Engineer: The target is the conjugal transfer protein TrbH from Desulfovibrionales: MRRIAFVFLLLCLAACARRMPSGPSWCAAEPPAGTAAIAEDAVALLAATYPPGHTSIHLEPAQAGQDENAFAAALESGLRAKGFRIATAPGKALTLAYTLDALEENVWYLRLRLSDGKTFARTYSSGGEPEAGRSLGVRP

The starting binder is this nanobody: QVQLVESGGGLVQVGGSLRLSCVVSGSIDDNAWIGWYRQAPGKRREMVADILDDGIINYAGSVKGRFTISRDNAKKTSYLQMNNVKPEDTGVYYCRLIDFGPYWGQGTQVTVSS

In silico complex, binder last:
Amino acid sequence: MRRIAFVFLLLCLAACARRMPSGPSWCAAEPPAGTAAIAEDAVALLAATYPPGHTSIHLEPAQAGQDENAFAAALESGLRAKGFRIATAPGKALTLAYTLDALEENVWYLRLRLSDGKTFARTYSSGGEPEAGRSLGVRP
Amino acid sequence: QVQLVESGGGLVQVGGSLRLSCVVSGSIDDNAWIGWYRQAPGKRREMVADILDDGIINYAGSVKGRFTISRDNAKKTSYLQMNNVKPEDTGVYYCRLIDFGPYWGQGTQVTVSS
């Protein structure tokens, strides 16, 4: 039983040990007008996968020297409102790194990288409306 | 500090081929989401292709079927193979590390001539 559990744990760790999340969070210095809508959509994406009342999240800070950004504030507020607990240290919490930046003029992307190896990605207009038609990886 | 360096630009005849390289160096150890962009004279910079860390690839409609993006993760290098080039492919080509901040290469000129 212990050896079977150890093999199963190694297989789970191998799956969770994909090369994500890697690196700090990032938000463009001048995020789009739709930043709040994008944050709300990010919360909805996370709540669809992780039960809020049983999930503690540690938000990976943005790169050193970045000022606090409106996306991070909206994301944290939305997660708390949805029932997630925000941890002040990684501990056993799920670590979340985010990227919100422009791919092109008027095309923004959001990427969420989780310490369990899952990623979520979407593109948005500058107004925060989700856009179809671009393949961005999603990993369970 | 992260650095991206493009190479392989130059003069190419219409219908010809050219291969661009982008080497990523610095403190980022993992394979990353790399994009290739171009800027023609008097136009805005546009994405032409990207390759995600898991190998998912996207192309702009204007280059699909003619350009191929690839990567060699051991060398931290992305390649853009440009085939059947057209005059509208003229411009400065940039690589970008899309995650982790605003990291761009300095660009390499591609000029398509008749």

How does it sit?

Analyst: Binder W33, Y37, M47 and I98 gather around target L103, with W33 and I98 also against target Y109. Binder D50, D53 and D99 pair with target arginines, and in CDR3, R96 pairs with target D101. Numbering is sequential along each chain, with no antibody scheme. Every structure and effect on binding here comes from computation rather than experiment.

Engineer: What about D to Y at position 53 with R to Y at position 96?

Analyst: A large predicted loss. In CDR2, D53 forms salt bridges with target R111 and R139, while R96 holds target D101 and the A102 backbone. Tyrosines cannot replace those charges, a plausible cause, though the candidate has no reliable pose.

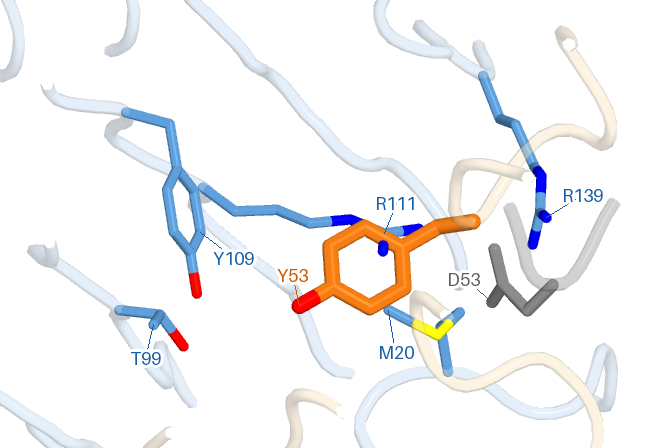
D to Y at position 53 near target R111 and R139, with the old side chain gray, the new one orange and target residues blue. Each close-up shows one of several predicted models, with close polar atoms joined by dashes; the description keeps to bonds found in a majority of the models.

Engineer: And I to L at position 56 with P to I at position 102?

Analyst: The predicted loss is again large. Binder I56 rests on target S135, and P102 on target W26. The candidate cannot be placed with confidence, so contacts leave the reason open.

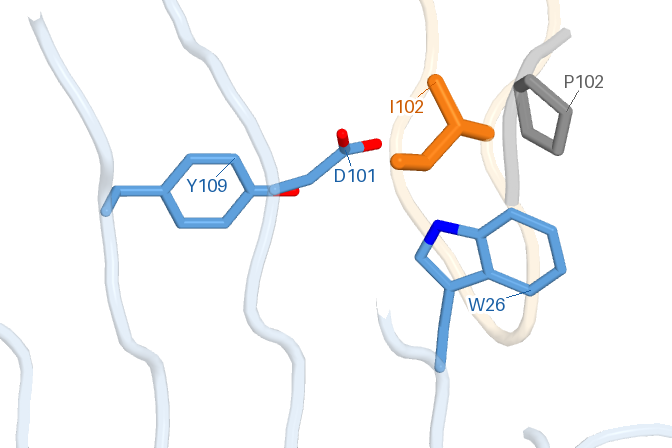
P to I at position 102, with target W26, D101 and Y109.

Engineer: F to L at position 100, plus P to L at position 102?

Analyst: These CDR3 mutations bring a large predicted loss. Binder F100 lies against target S22, G23 and R113. Leucines may poorly replace its flat ring and the rigid proline, but the new placement is uncertain.

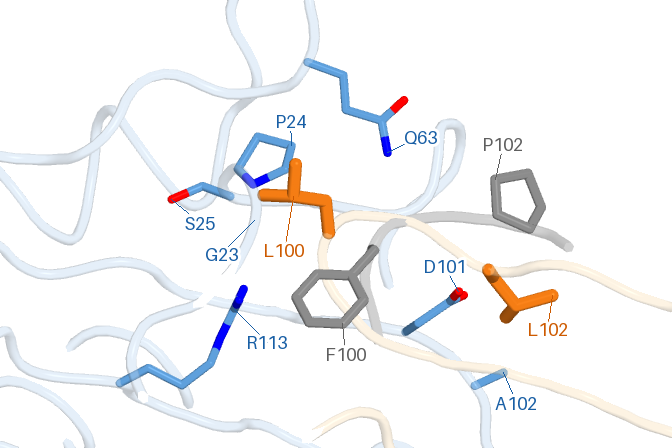
F to L at position 100 and P to L at position 102, near target G23, D101 and R113.

Engineer: How about I to T at position 56 with P to S at position 102?

Analyst: A predicted gain, making this the current lead. Binder T56 lets go of target S135, and S102 trades packing on target W26 for a hydrogen bond to target D101, a natural partner for a hydroxyl. The pose shifts, and binder D29 gains salt bridges to target R111 and R113. Neither mutation can be credited alone.

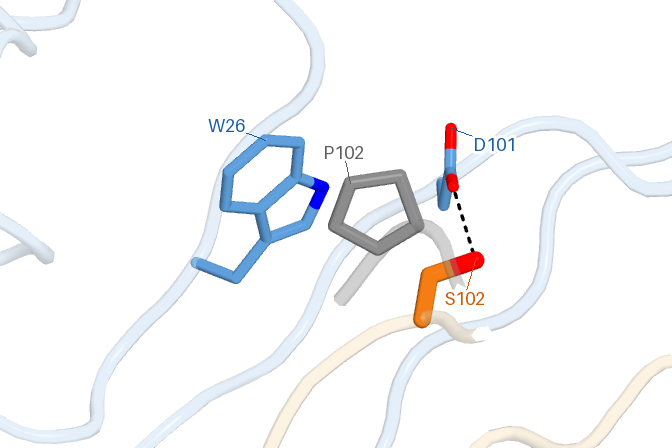
P to S at position 102, beside target W26 and D101.

Engineer: From there, N to S at position 31 and Y to R at position 59?

Analyst: That gives a predicted loss. In CDR1, serine keeps asparagine's hydrogen bonds to target R111 but misses target T119, perhaps because it is shorter. Binder Y59 only grazes target G137, and arginine finds no lasting partner.

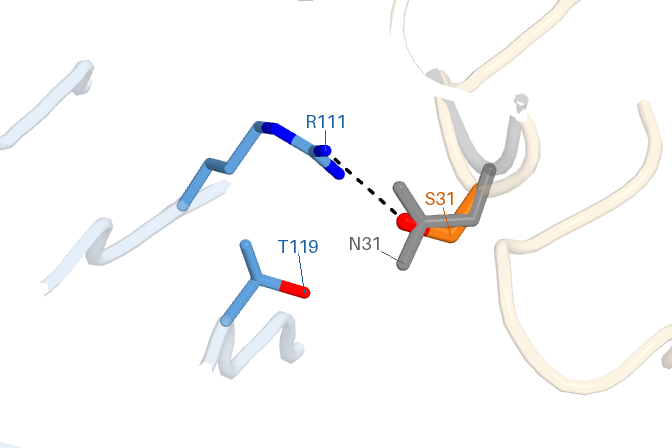
N to S at position 31, with target R111 and T119.

Engineer: D to Q at position 99 together with F to Q at position 100?

Analyst: A large predicted loss, with no dependable pose. In the current lead, D99 pairs with target R111 and R113, and F100 contacts target P24, A97 and R113. Removing both charge and ring probably leaves CDR3 poorly anchored.

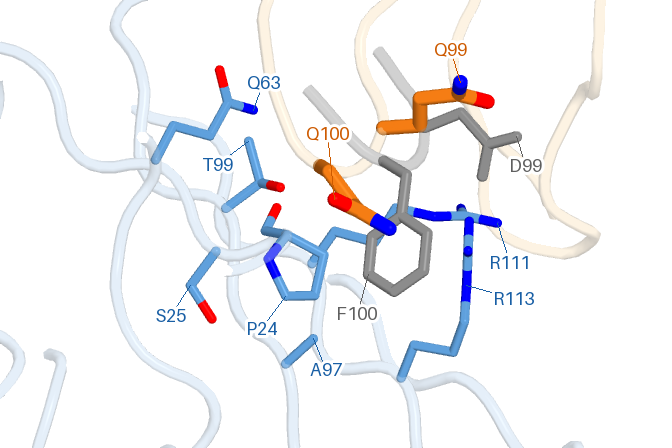
D to Q at position 99 and F to Q at position 100, near target P24, R111 and R113.

Engineer: What do G to H at position 55 and I to M at position 98 do?

Analyst: They produce a predicted loss. Position 55 makes no stable contact either way. Methionine keeps target Y109 but exchanges target T99 for L103, while binder D29 and N31 lose polar contacts. Branched isoleucine may seat the loop better.

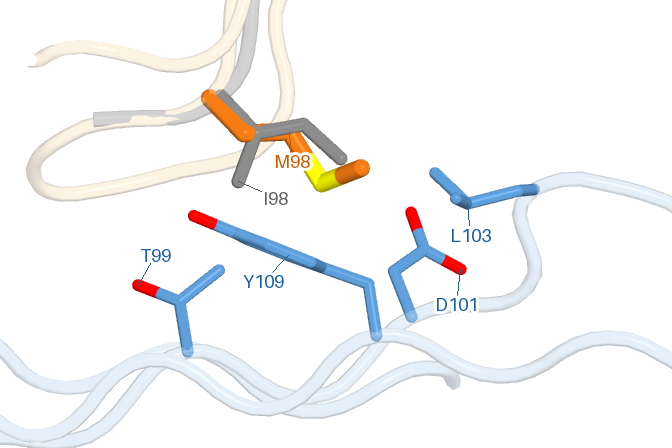
I to M at position 98, among target T99, L103 and Y109.

Engineer: L to F at position 52, with F to Y at position 100?

Analyst: The result is a predicted gain, and both join the current lead. Where binder L52 only brushes target T123 and R134, F52 spreads across target Y109, A121, R122, T123, R134 and S135 in a shifted pose. Binder Y100 keeps the ring's packing and adds hydrogen bonds to target R113 and, through its backbone, target T99. Better filling and added polar bonds may both help.

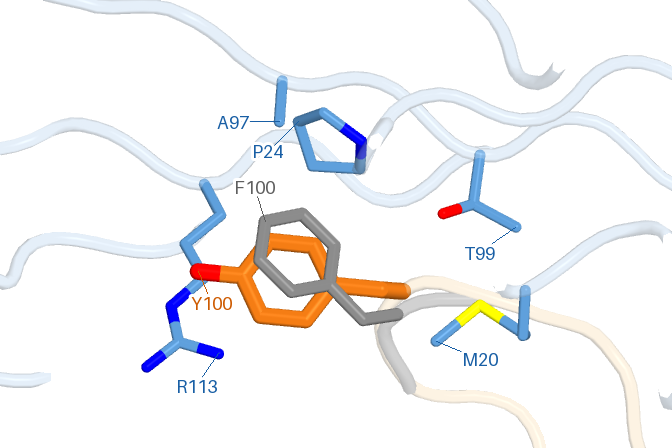
F to Y at position 100, with target P24, A97, T99 and R113.

Engineer: I to E at position 98 and Y to H at position 103?

Analyst: This candidate shows a large predicted loss and no trustworthy pose. Binder I98 sits against target Y109, where burying a charge is probably costly. Binder Y103 has no persistent target contact, though its mutation could matter indirectly.

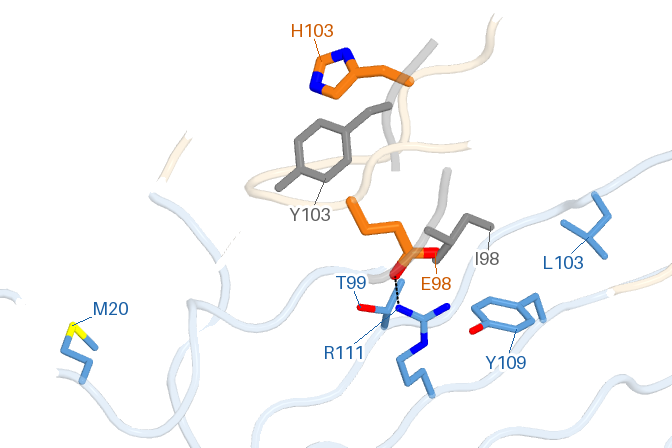
I to E at position 98 and Y to H at position 103, with target L103 and Y109.

Engineer: D to A at position 50 and D to S at position 54?

Analyst: The prediction is essentially unchanged, so the current lead stays. Binder D50's salt bridge to target R134 disappears, as does D54's hydrogen bond to target S135. The pose shifts, and new packing, including binder F52 on target L103, may compensate.

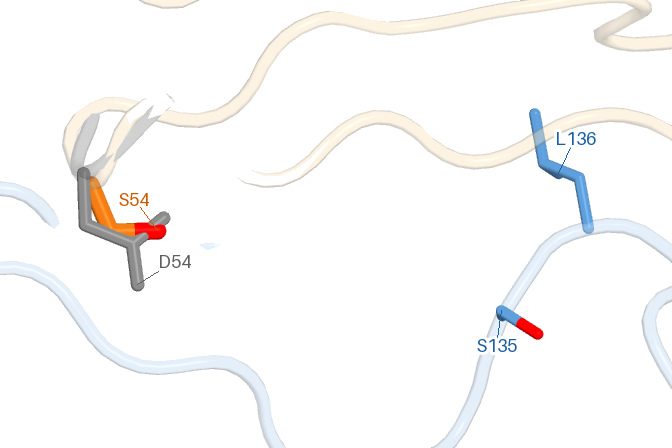
D to S at position 54, near target S135 and L136.

Engineer: What happens with N to Y at position 31 and F to Q at position 52?

Analyst: A large predicted loss follows. Tyrosine gives up N31's hydrogen bonds to target R111 and T119. Glutamine reaches target L136 and the G137 backbone, apparently a poor exchange for phenylalanine's broad packing.

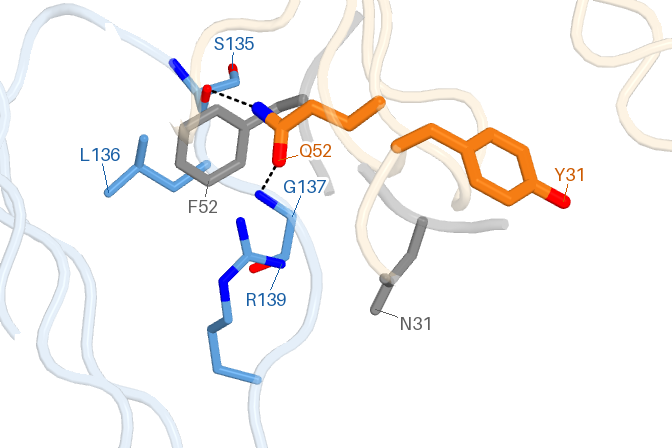
N to Y at position 31 and F to Q at position 52, with target L136, G137 and R139.

Engineer: D to T at position 99, alongside Y to S at position 100?

Analyst: It comes out as a predicted loss. Both backbones still bond to target T99, but the salt bridges to target R111 and R113 vanish along with the ring's packing. Backbone bonds alone seem not to suffice.

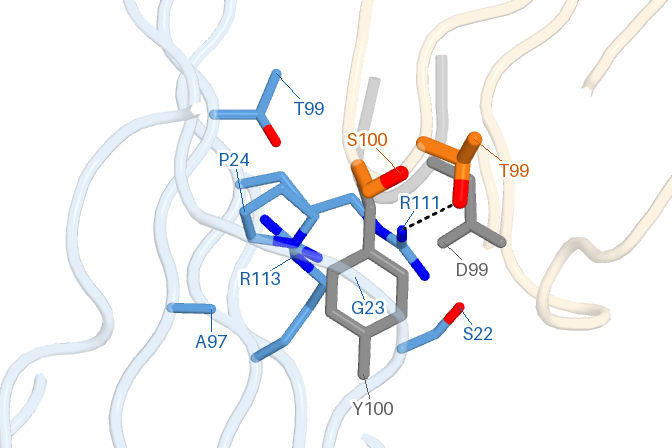
D to T at position 99 and Y to S at position 100, near target P24, T99, R111 and R113.

Engineer: N to L at position 31 with A to P at position 32?

Analyst: Another predicted loss. Proline lies closer against target R111 than alanine does, but leucine retains none of N31's hydrogen bonds, and binder D29 loses its salt bridge to that arginine. This patch appears to prefer polar partners.

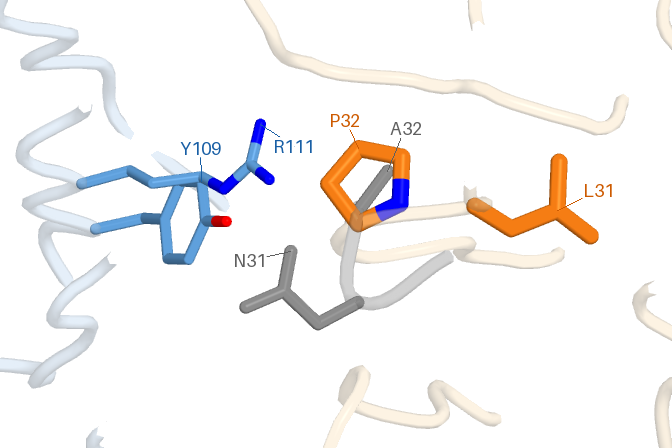
N to L at position 31 and A to P at position 32, beside target Y109 and R111.

Engineer: And W to V at position 33 with D to S at position 54?

Analyst: The pair yields a predicted loss. Tryptophan spans target L103 and Y109, whereas the smaller valine reaches only Y109. Serine drops the bond to target S135, but it also appears in the earlier neutral candidate, which suggests the missing tryptophan matters more.

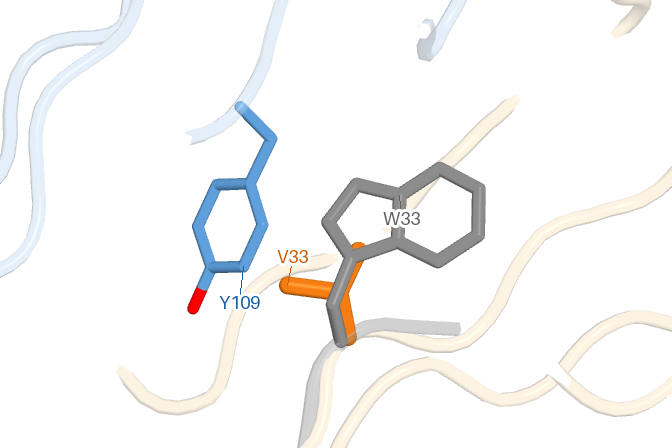
W to V at position 33, with target Y109.

Engineer: D to N at position 54 and G to R at position 101?

Analyst: Here there is a predicted gain, and both are carried forward. Binder N54 keeps the hydrogen bond to target S135 without a charge. Binder R101 lies against target W26, which glycine hardly reaches, and arginine generally suits aromatic faces. Binder N31 and D99 lose some hydrogen bonds, so contacts explain the gain only partly.

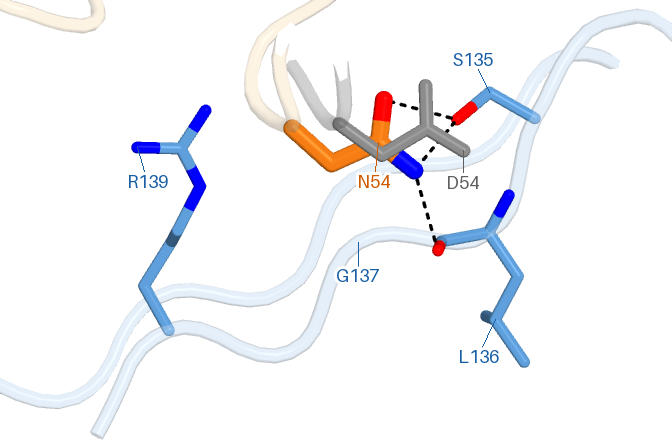
D to N at position 54, near target S135, L136 and R139.

Engineer: Y to H at position 100, with S to P at position 102?

Analyst: About level in the prediction, so neither is kept. Histidine retains contact with target P24 and T99 but leaves target W26 and Q63. Proline swaps serine's hydrogen bond for packing on target W26 and D101, and binder N31 regains hydrogen bonds. These exchanges may cancel.

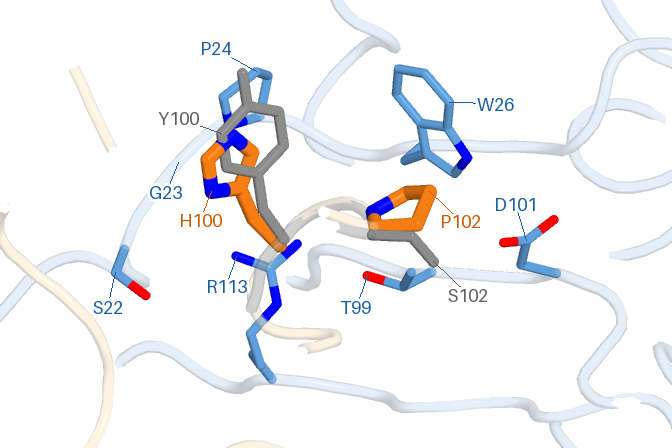
Y to H at position 100 and S to P at position 102, with target P24, W26 and D101.

Engineer: Which design is best overall?

Analyst: The current lead, a large predicted gain over the start, with a confidently modelled interface. It carries F52, N54, T56, Y100, R101 and S102: QVQLVESGGGLVQVGGSLRLSCVVSGSIDDNAWIGWYRQAPGKRREMVADIFDNGTINYAGSVKGRFTISRDNAKKTSYLQMNNVKPEDTGVYYCRLIDYRSYWGQGTQVTVSS

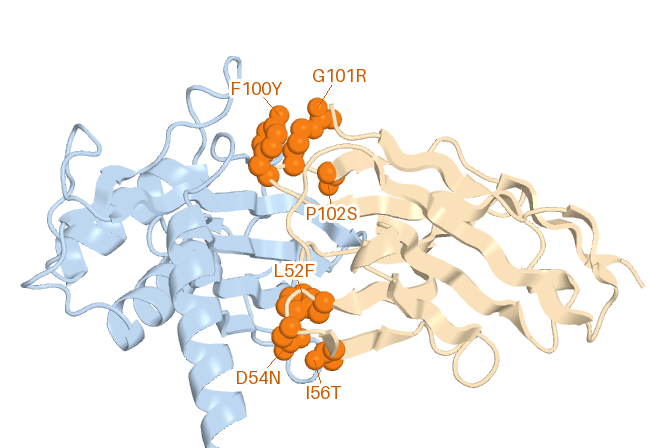
The final complex, with the target pale blue, the binder pale orange and side chains that differ from the start as orange spheres.

Engineer: What does this target want from a binder?

Analyst: The predictions favor hydrophobic cover over target L103 and Y109 from binder W33, Y37, M47 and I98, extended toward target T123 by an aromatic at position 52. They favor a ring at position 100 near target P24, with tyrosine, phenylalanine and histidine all accommodated. Binder R101 against target W26, and N54 and S102 as hydrogen-bond partners, accompany gains, though none is isolated.

Around that core, the favored design matches charges: binder D29 and D53 with target R111, R96 with target D101, and R44 with target E105. Binder D50's salt bridge looks dispensable. The predictions disfavor candidates that put a charge at position 98, shrink W33, remove the ring at 52 or 100, replace N31 or D99, or neutralize D53 and R96 together. Since the mutations come in pairs, each single-position preference remains an inference.